The binder covers a largely helical surface of the small ribosomal subunit protein uS19 from unclassified Mycoplasmatales, reaching also onto neighbouring loops and strands. It is a nanobody of 125 residues, and both chains are numbered sequentially rather than by an antibody scheme. All structures and outcomes here are computed predictions, and none has been checked by experiment.

Target sequence: MSRSLKKELFINPKLKKKIDEYNKKIAELLKQGDEQKEIDKIYSNPIKVWSRSSTIYPEMIGFTIEIHKGKGFTKRQITQNMVGHKLGVFSPTRKTGKKGKAGTH

Starting nanobody: QVQLQESGGGTVQPGGSLKLSCSAAPEYASSIKYMGWFRQAPGQEREFVAGISIYSGTTYYADSVKGRFTISRDNAMNAVYLQMNSVKAEDTAVYYCAALIPVPYGNPLKPYIYWGQGTQVTVSS

Predicted starting complex, target first:
Amino acid sequence: MSRSLKKELFINPKLKKKIDEYNKKIAELLKQGDEQKEIDKIYSNPIKVWSRSSTIYPEMIGFTIEIHKGKGFTKRQITQNMVGHKLGVFSPTRKTGKKGKAGTH
Amino acid sequence: QVQLQESGGGTVQPGGSLKLSCSAAPEYASSIKYMGWFRQAPGQEREFVAGISIYSGTTYYADSVKGRFTISRDNAMNAVYLQMNSVKAEDTAVYYCAALIPVPYGNPLKPYIYWGQGTQVTVSS
Repeated sequence: MSRSLKKELFINPKLKKKIDEYNKKIAELLKQGDEQKEIDKIYSNPIKVWSRSSTIYPEMIGFTIEIHKGKGFTKRQITQNMVGHKLGVFSPTRKTGKKGKAGTH
Repeated sequence: QVQLQESGGGTVQPGGSLKLSCSAAPEYASSIKYMGWFRQAPGQEREFVAGISIYSGTTYYADSVKGRFTISRDNAMNAVYLQMNSVKAEDTAVYYCAALIPVPYGNPLKPYIYWGQGTQVTVSS
């Protein structure tokens, strides 16, 4: 507890801005009545993220994130059990079964 | 299914006040991103009244109720309230609580808007 609170949580500013923008759009759709189809489009529209060090926070729940992994992206829908973890945890960069020897690094 | 429990409806004189409440069962409370109130008068389409973002606390109001109605939440009780002041005849309607749950935990269902049964508000002399 004491050591785990030494560092502020990081969220990439561009990611936070996109999440805030999308949540505002959802709020406006809710004001216009039941727009379930349009809200579904927003949650399912992938947000590409290169910042693997960003922490997943509650306002991200429901959105689809494409998380960079060197060559390509891993697509994930954010769920409640992912909150508090870094995005990179859900987009592994290393394939199992292969390791570097001297000369491959 | 998500159940929303509404209360507080009834008859009120013009210019009077009434307070509506809505709560969600505790197993759903952490999954709700938005709660709000809609209303439907006879022969009319359902219309937005007020809403609140659960995580940010940001409130939203229809223009027809700004300055007269206040939405609030009770974090401890997972409930939202609609304080209706200076009510008018035009406020007569069935009031519905609504909740947005984008990803029901443990179920791969699509995000849904869930509705209460409605509570009647009648403004009459």

In the starting design, K33 in CDR1 hydrogen-bonds to the target's N23 and Y43 and to the backbone of E59 and I61. P111 in CDR3 rests against target Y43, with a backbone hydrogen bond to Q36. Is predicted binding worse or better with K33F and P111I?

Result: Far worse in the prediction, with no reliable bound arrangement, so both edits are dropped. Phenylalanine cannot make lysine's side-chain hydrogen bonds and isoleucine lacks proline's rigidity, so either could be responsible.

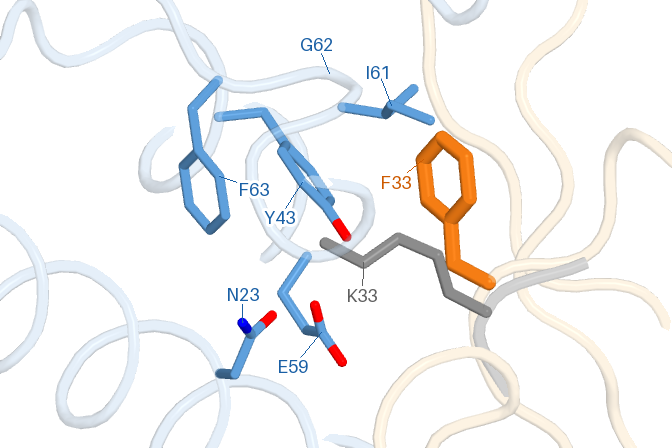
K33F near target N23, Y43, E59 and I61, with the old side chain gray, the new one orange and target residues blue. The close-ups each come from a single predicted structure, whose polar contacts are dashed; the discussion ignores those that don't recur across predictions.

The binder's I113, in CDR3, lies against target L30 and I39. Does a variant pairing I113E with K33V, at the hydrogen-bonding lysine, enhance predicted binding?

Result: No, it greatly reduces predicted binding, and the starting design stays. The variant cannot be placed on the target with confidence. Removing lysine's amine and putting a charge beside hydrophobic side chains are both plausible causes.

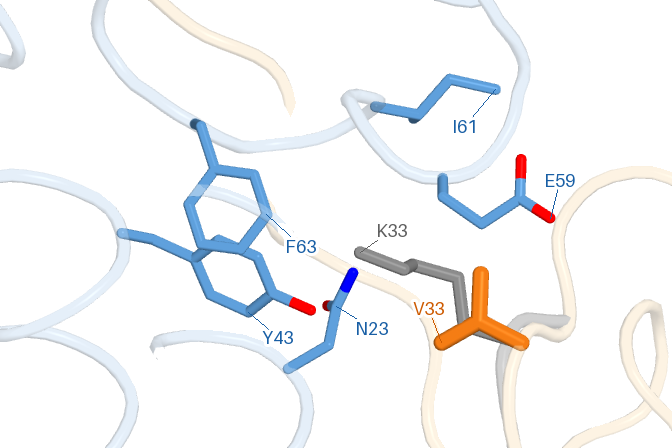
K33V, laid onto the starting design's pose, near target N23, Y43, E59 and I61.

P102 in CDR3 touches target Y43, I61 and G62. Does P102L leave predicted binding intact?

Result: Yes, and it greatly improves predicted binding, making this the best design so far. Leucine keeps Y43 and I61 while leaving G62, and its longer, flexible side chain probably suits this hydrophobic patch. Elsewhere, binder F38 reaches target K31, Y55 hydrogen-bonds to Q80, and the L109 backbone bonds to Q77. Binder K33 gives up its bonds to N23 and Y43, so these appear dispensable.

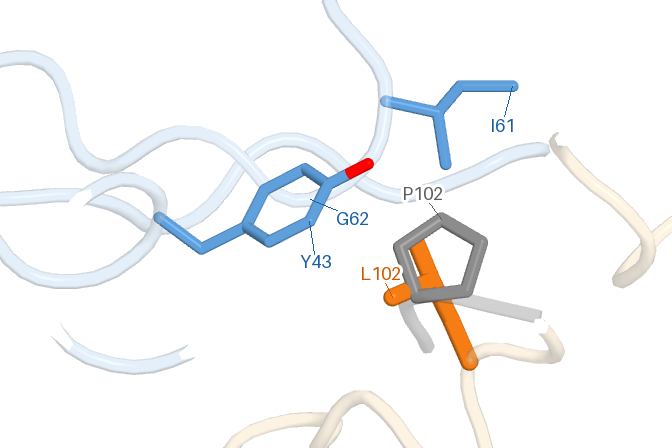
P102L beside target Y43, I61 and G62.

In CDR3, L109 now leans on target Q77 as well as bonding to it through the backbone, while I113 touches L30 and Q36. Is predicted binding worse or better with L109I and I113M?

Result: Predicted binding is worse, and neither edit is kept. I109 retains the backbone bond but no longer nestles against Q77. M113 stays on L30 and meets Q36 through a backbone hydrogen bond, while binder F38 loses target K31. Changes of shape may matter here even when side chains remain hydrophobic.

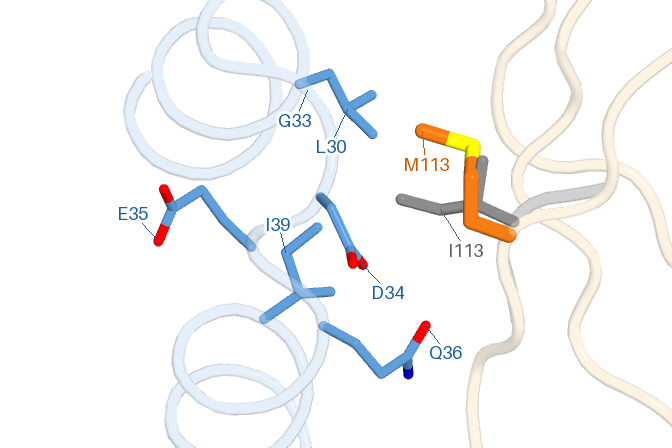
I113M near target L30, Q36 and I39.

Binder K33 now touches target Y43 and bonds to the backbone of E59 and I61. Y55 in CDR2 covers target P58, E59 and I61 and hydrogen-bonds to Q80. Does the K33R and Y55S variant enhance predicted binding?

Result: Yes, it enhances predicted binding, and both edits join the best design so far. R33 lies against I61, S55 stays on P58 and E59, and binder W115 reaches target G33. The old side chains' hydrogen bonds disappear, so contacts alone do not explain the gain. Serine may relieve crowding while arginine preserves the positive charge.

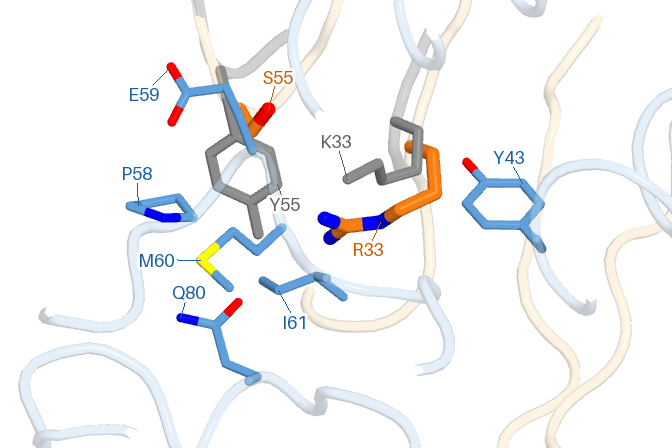
K33R and Y55S near target Y43, P58, E59, I61 and Q80.

L100 in CDR3 sits against target L30 and I39, and I113 against L30 and Q36. Do L100I and I113L together leave predicted binding intact?

Result: No, they severely impair predicted binding and are discarded. Both positions lose L30: I100 keeps only I39, and L113 meets D34 and bonds to Q36 through its backbone. Binder F38 picks up L30, among other shifts, but S55, L109 and P111 all shed contacts. Since each edit only moves a branch point, the fit around target L30 seems to depend on exact shape.

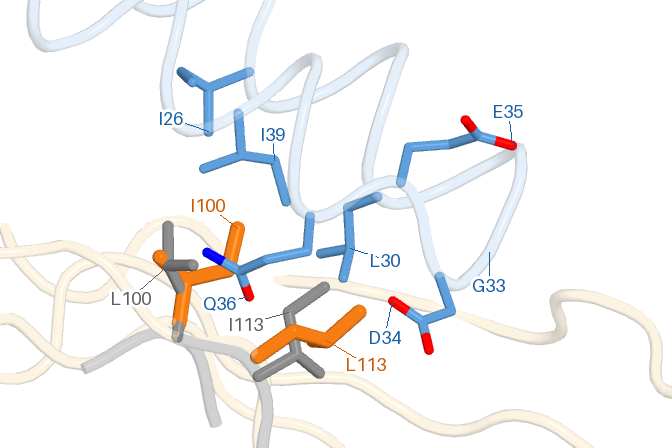
L100I and I113L near target L30, D34, Q36 and I39.

S53 in CDR2 has no lasting contact with the target, and P108 in CDR3 only grazes its Q77. Is predicted binding worse or better with S53Q and P108R?

Result: Predicted binding is better, and this becomes the best design so far. R108 forms a salt bridge with target D40, while Q53 just brushes N23 and E59. Binder S55 and the S56 backbone gain hydrogen bonds to E59, although P111 loses its bond to Q36. The new charge pair is an appealing explanation, but neither edit is tested alone.

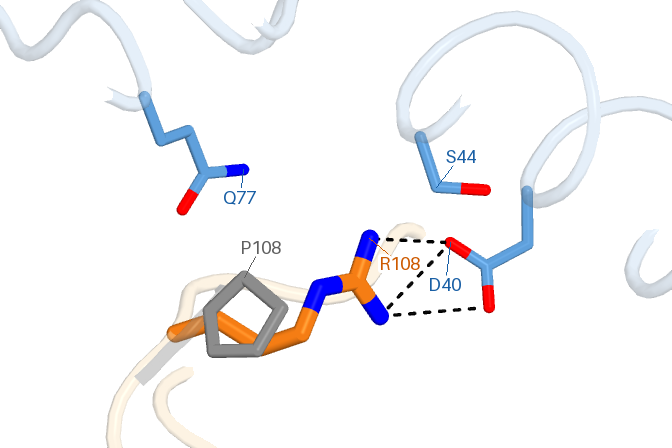
P108R near target D40, S44 and Q77.

S30 in CDR1 rests against target Q80. Does the S30E variant enhance predicted binding?

Result: No, predicted binding is essentially unaltered, and serine stays. Glutamate touches the same Q80 and finds no positive partner, which may be why its charge adds nothing. Binder S55 loses its hydrogen bond to E59 without evident cost.

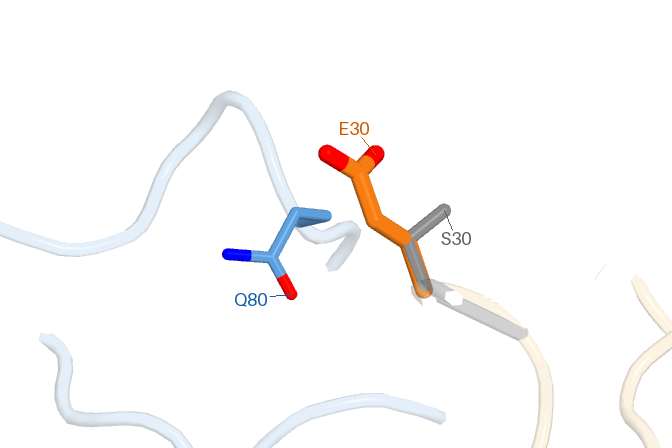
S30E beside target Q80.

Binder L109 touches target Q77 and bonds to it through the backbone. Does L109F leave predicted binding intact?

Result: Yes, predicted binding is essentially untouched, and the edit is not adopted. The backbone bond survives as the ring settles against target T79 instead. Binder P111 regains its bond to Q36, while S55 loses its bond to E59. A backbone interaction needs no particular side chain, which may explain the tolerance.

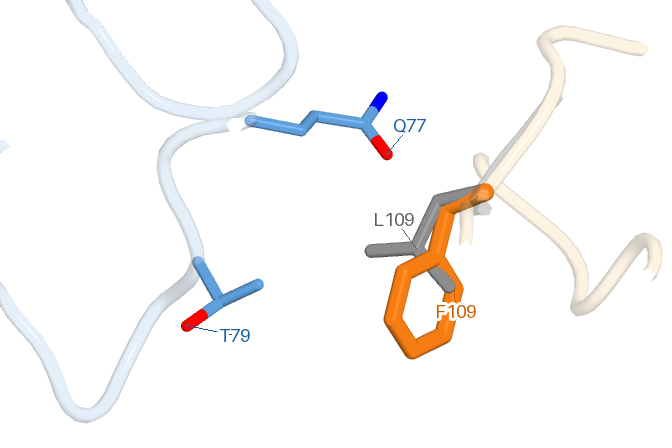
L109F beside target Q77 and T79.

Binder L100 spans target L30 and I39. Is predicted binding worse or better with L100P?

Result: Predicted binding is far worse, so leucine remains. Proline touches L30 but not I39. Binder I113 picks up target E35, but in CDR2, S55 parts from P58 and S56 from E59. Proline is probably too short to fill the site, and its constrained backbone may distort the base of CDR3.

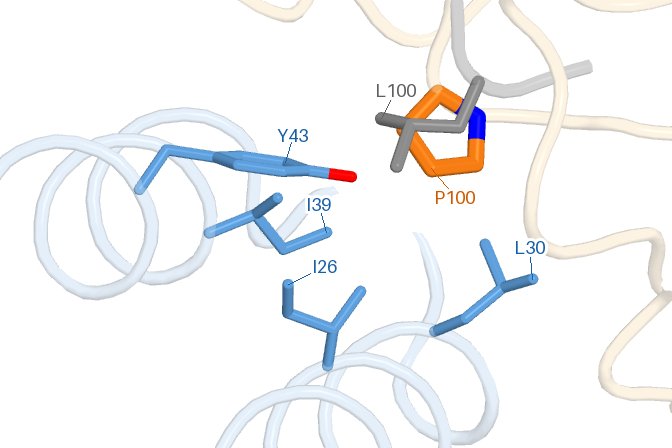
L100P near target I26, L30, I39 and Y43.

Y112 in CDR3 lies along target Q36. Does the Y112F variant enhance predicted binding?

Result: No, predicted binding is about the same, and tyrosine is retained. Phenylalanine makes the same contact with Q36, suggesting that the hydroxyl contributes little.

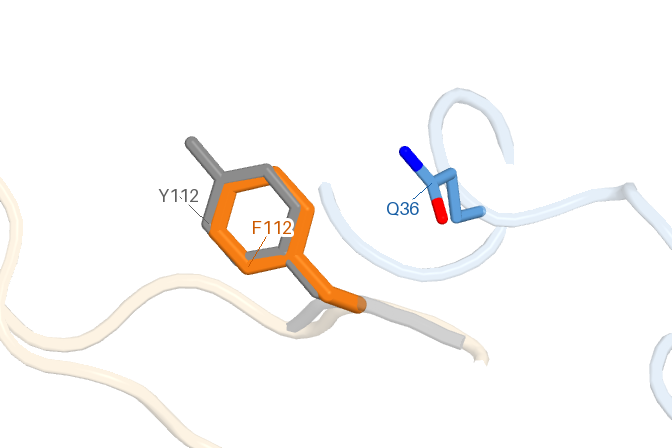
Y112F beside target Q36.

Next to L109 and its contact with target Q77, the binder's K110 skims target D40. Do L109A and K110Q leave predicted binding intact?

Result: Yes, predicted binding hardly moves, and the best design so far stands. A109 keeps the backbone bond to Q77, and Q110 is as marginal to D40 as lysine is. Binder L100 gains Y43 and P111 bonds to Q36, while S55 and S56 lose their bonds to E59. Neither replaced side chain seems essential, which casts suspicion on I113M in the earlier pairing with L109I.

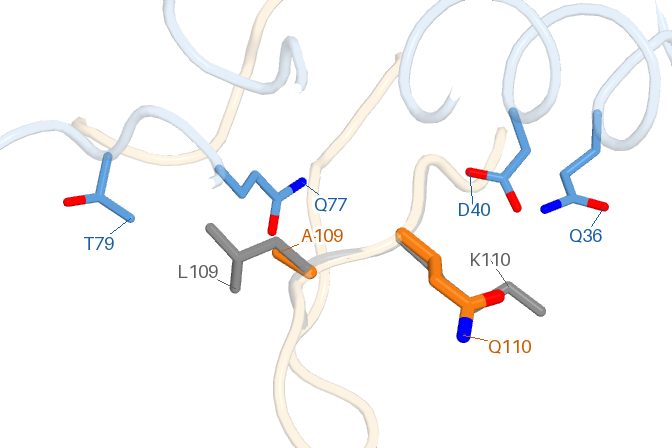
L109A and K110Q near target Q36, D40, Q77 and T79.

Binder R33 rests on target I61, and Y112 on Q36. Is predicted binding worse or better with R33I and Y112S?

Result: Predicted binding is worse, and both edits are rejected. I33 leaves I61 and scarcely reaches Y43, while S112 makes only a glancing contact with Q36. Binder Y34 loses a hydrogen bond to target N23, and CDR2 loosens from E59. Both replacements may simply be too short.

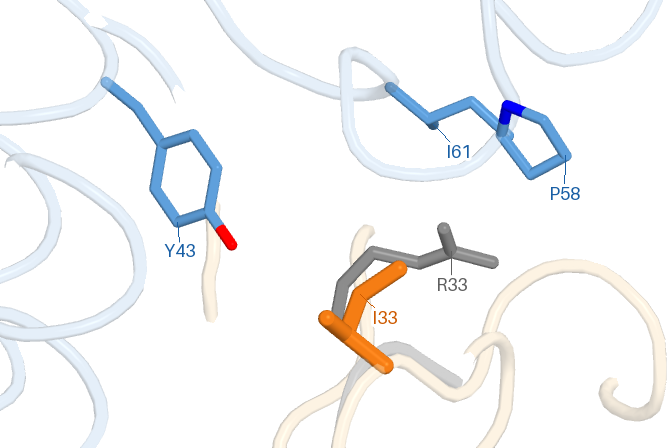
R33I near target Y43, P58 and I61.

In CDR1, S30 touches target Q80 and R33 touches I61. Does the S30Y and R33F variant enhance predicted binding?

Result: No, it reduces predicted binding and is set aside. Each ring keeps its position's partner, and only binder S55 loses a contact, with P58, so the contacts explain little. Every variant with a hydrophobic residue at 33 fares worse, hinting that positive charge near target E59 helps, though each also carries another edit.

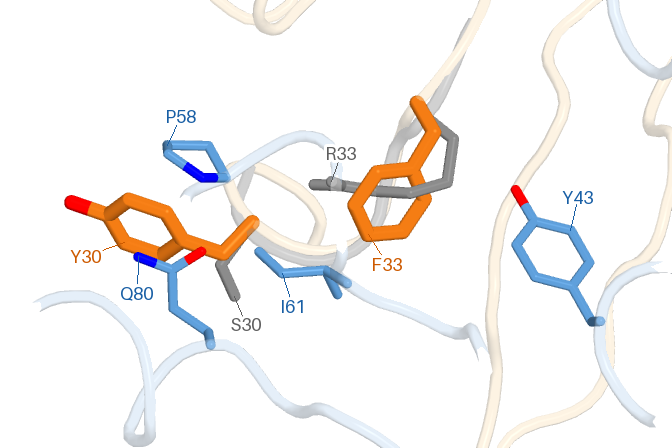
S30Y and R33F near target Y43, P58, I61 and Q80.

Neither I32 in CDR1 nor T58 in CDR2 touches the target consistently. Do I32L and T58I leave predicted binding intact?

Result: Yes, predicted binding is about the same, and the edits are not carried forward. The new side chains also stay clear of the target, which probably accounts for the lack of effect.

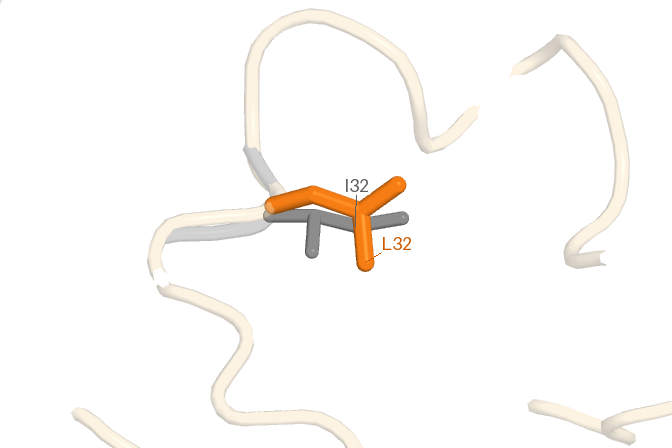
I32L, with no target residue close enough to be drawn.

Binder S55 sits against target P58 and E59 and hydrogen-bonds to the latter. Is predicted binding worse or better with S55L?

Result: Predicted binding is worse, so serine stays. Leucine keeps only P58, and the S56 backbone also loses its bond to E59, although binder L100 gains Y43. Other variants lose the E59 bonds harmlessly, so the likelier problem is a bulky hydrophobic group beside the glutamate.

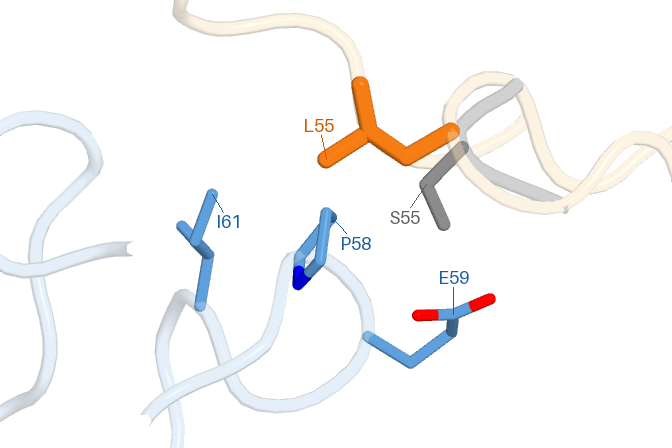
S55L beside target P58, E59 and I61.

Binder L100 is in contact with both L30 and I39 of the target. Does the L100S variant enhance predicted binding?

Result: No, it reduces predicted binding and is not kept. Serine touches L30 but misses I39. Binder Q53 settles against N23, while S55 and S56 lose their bonds to E59. Isoleucine, proline and serine each reach only one side of this hydrophobic site, suggesting that leucine's value lies in bridging it.

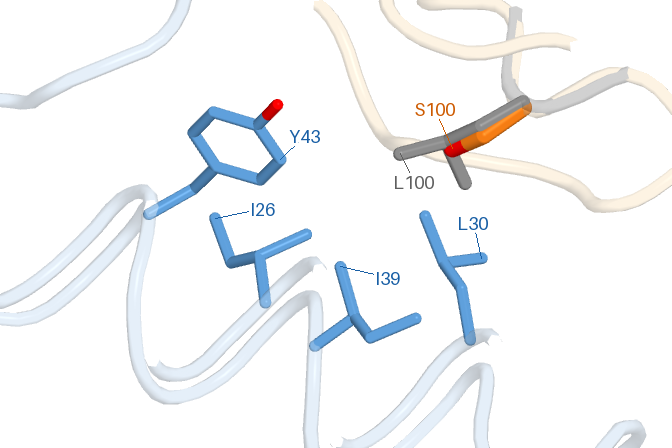
L100S near target I26, L30, I39 and Y43.

The best design overall carries K33R, S53Q, Y55S, P102L and P108R. It is predicted to bind far better than the starting nanobody, with a confidently modelled interface.

Final sequence: QVQLQESGGGTVQPGGSLKLSCSAAPEYASSIRYMGWFRQAPGQEREFVAGIQISSGTTYYADSVKGRFTISRDNAMNAVYLQMNSVKAEDTAVYYCAALILVPYGNRLKPYIYWGQGTQVTVSS

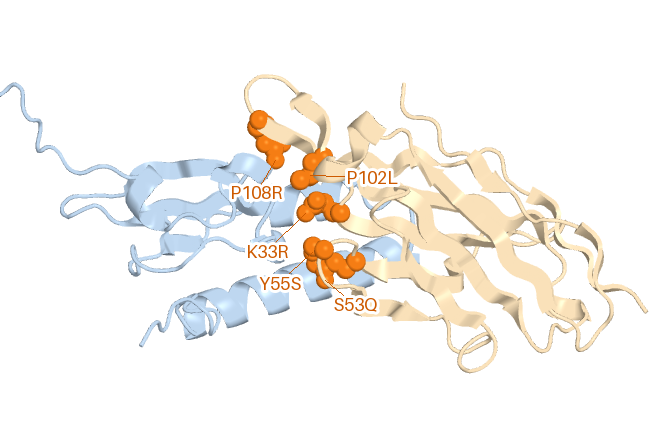
The whole final complex, with the target pale blue, the binder pale orange and side chains that differ from the start as orange spheres.

Against this target, the predictions favor well-fitted hydrophobic side chains in CDR3. Leucine at 100 bridges target L30 and I39, and leucine at 102 covers Y43 and I61. These have the clearest support, because single edits test them. Isoleucine at 113, beside L30 and Q36, and proline at 111, against I39, D40 and Y43, look worth keeping, though they are changed only in pairs. Binder Y34, F38, F48 and Y60, never edited, complete an aromatic cover over the target helix running from N23 to K31.

Around that core, the predictions favor a long, positive side chain at binder position 33, a small polar one at 55 beside target E59, and arginine at 108 facing D40, the last adopted together with Q53. Position 109 bonds to Q77 through its backbone and accepts both small and large side chains, while 30, 32, 58 and 110 tolerate modest changes and 112 accepts either aromatic residue tried. The changes to avoid, according to the predictions, are shortening or reshaping the side chains around target L30, making position 33 hydrophobic, and placing hydrophobic bulk at 55.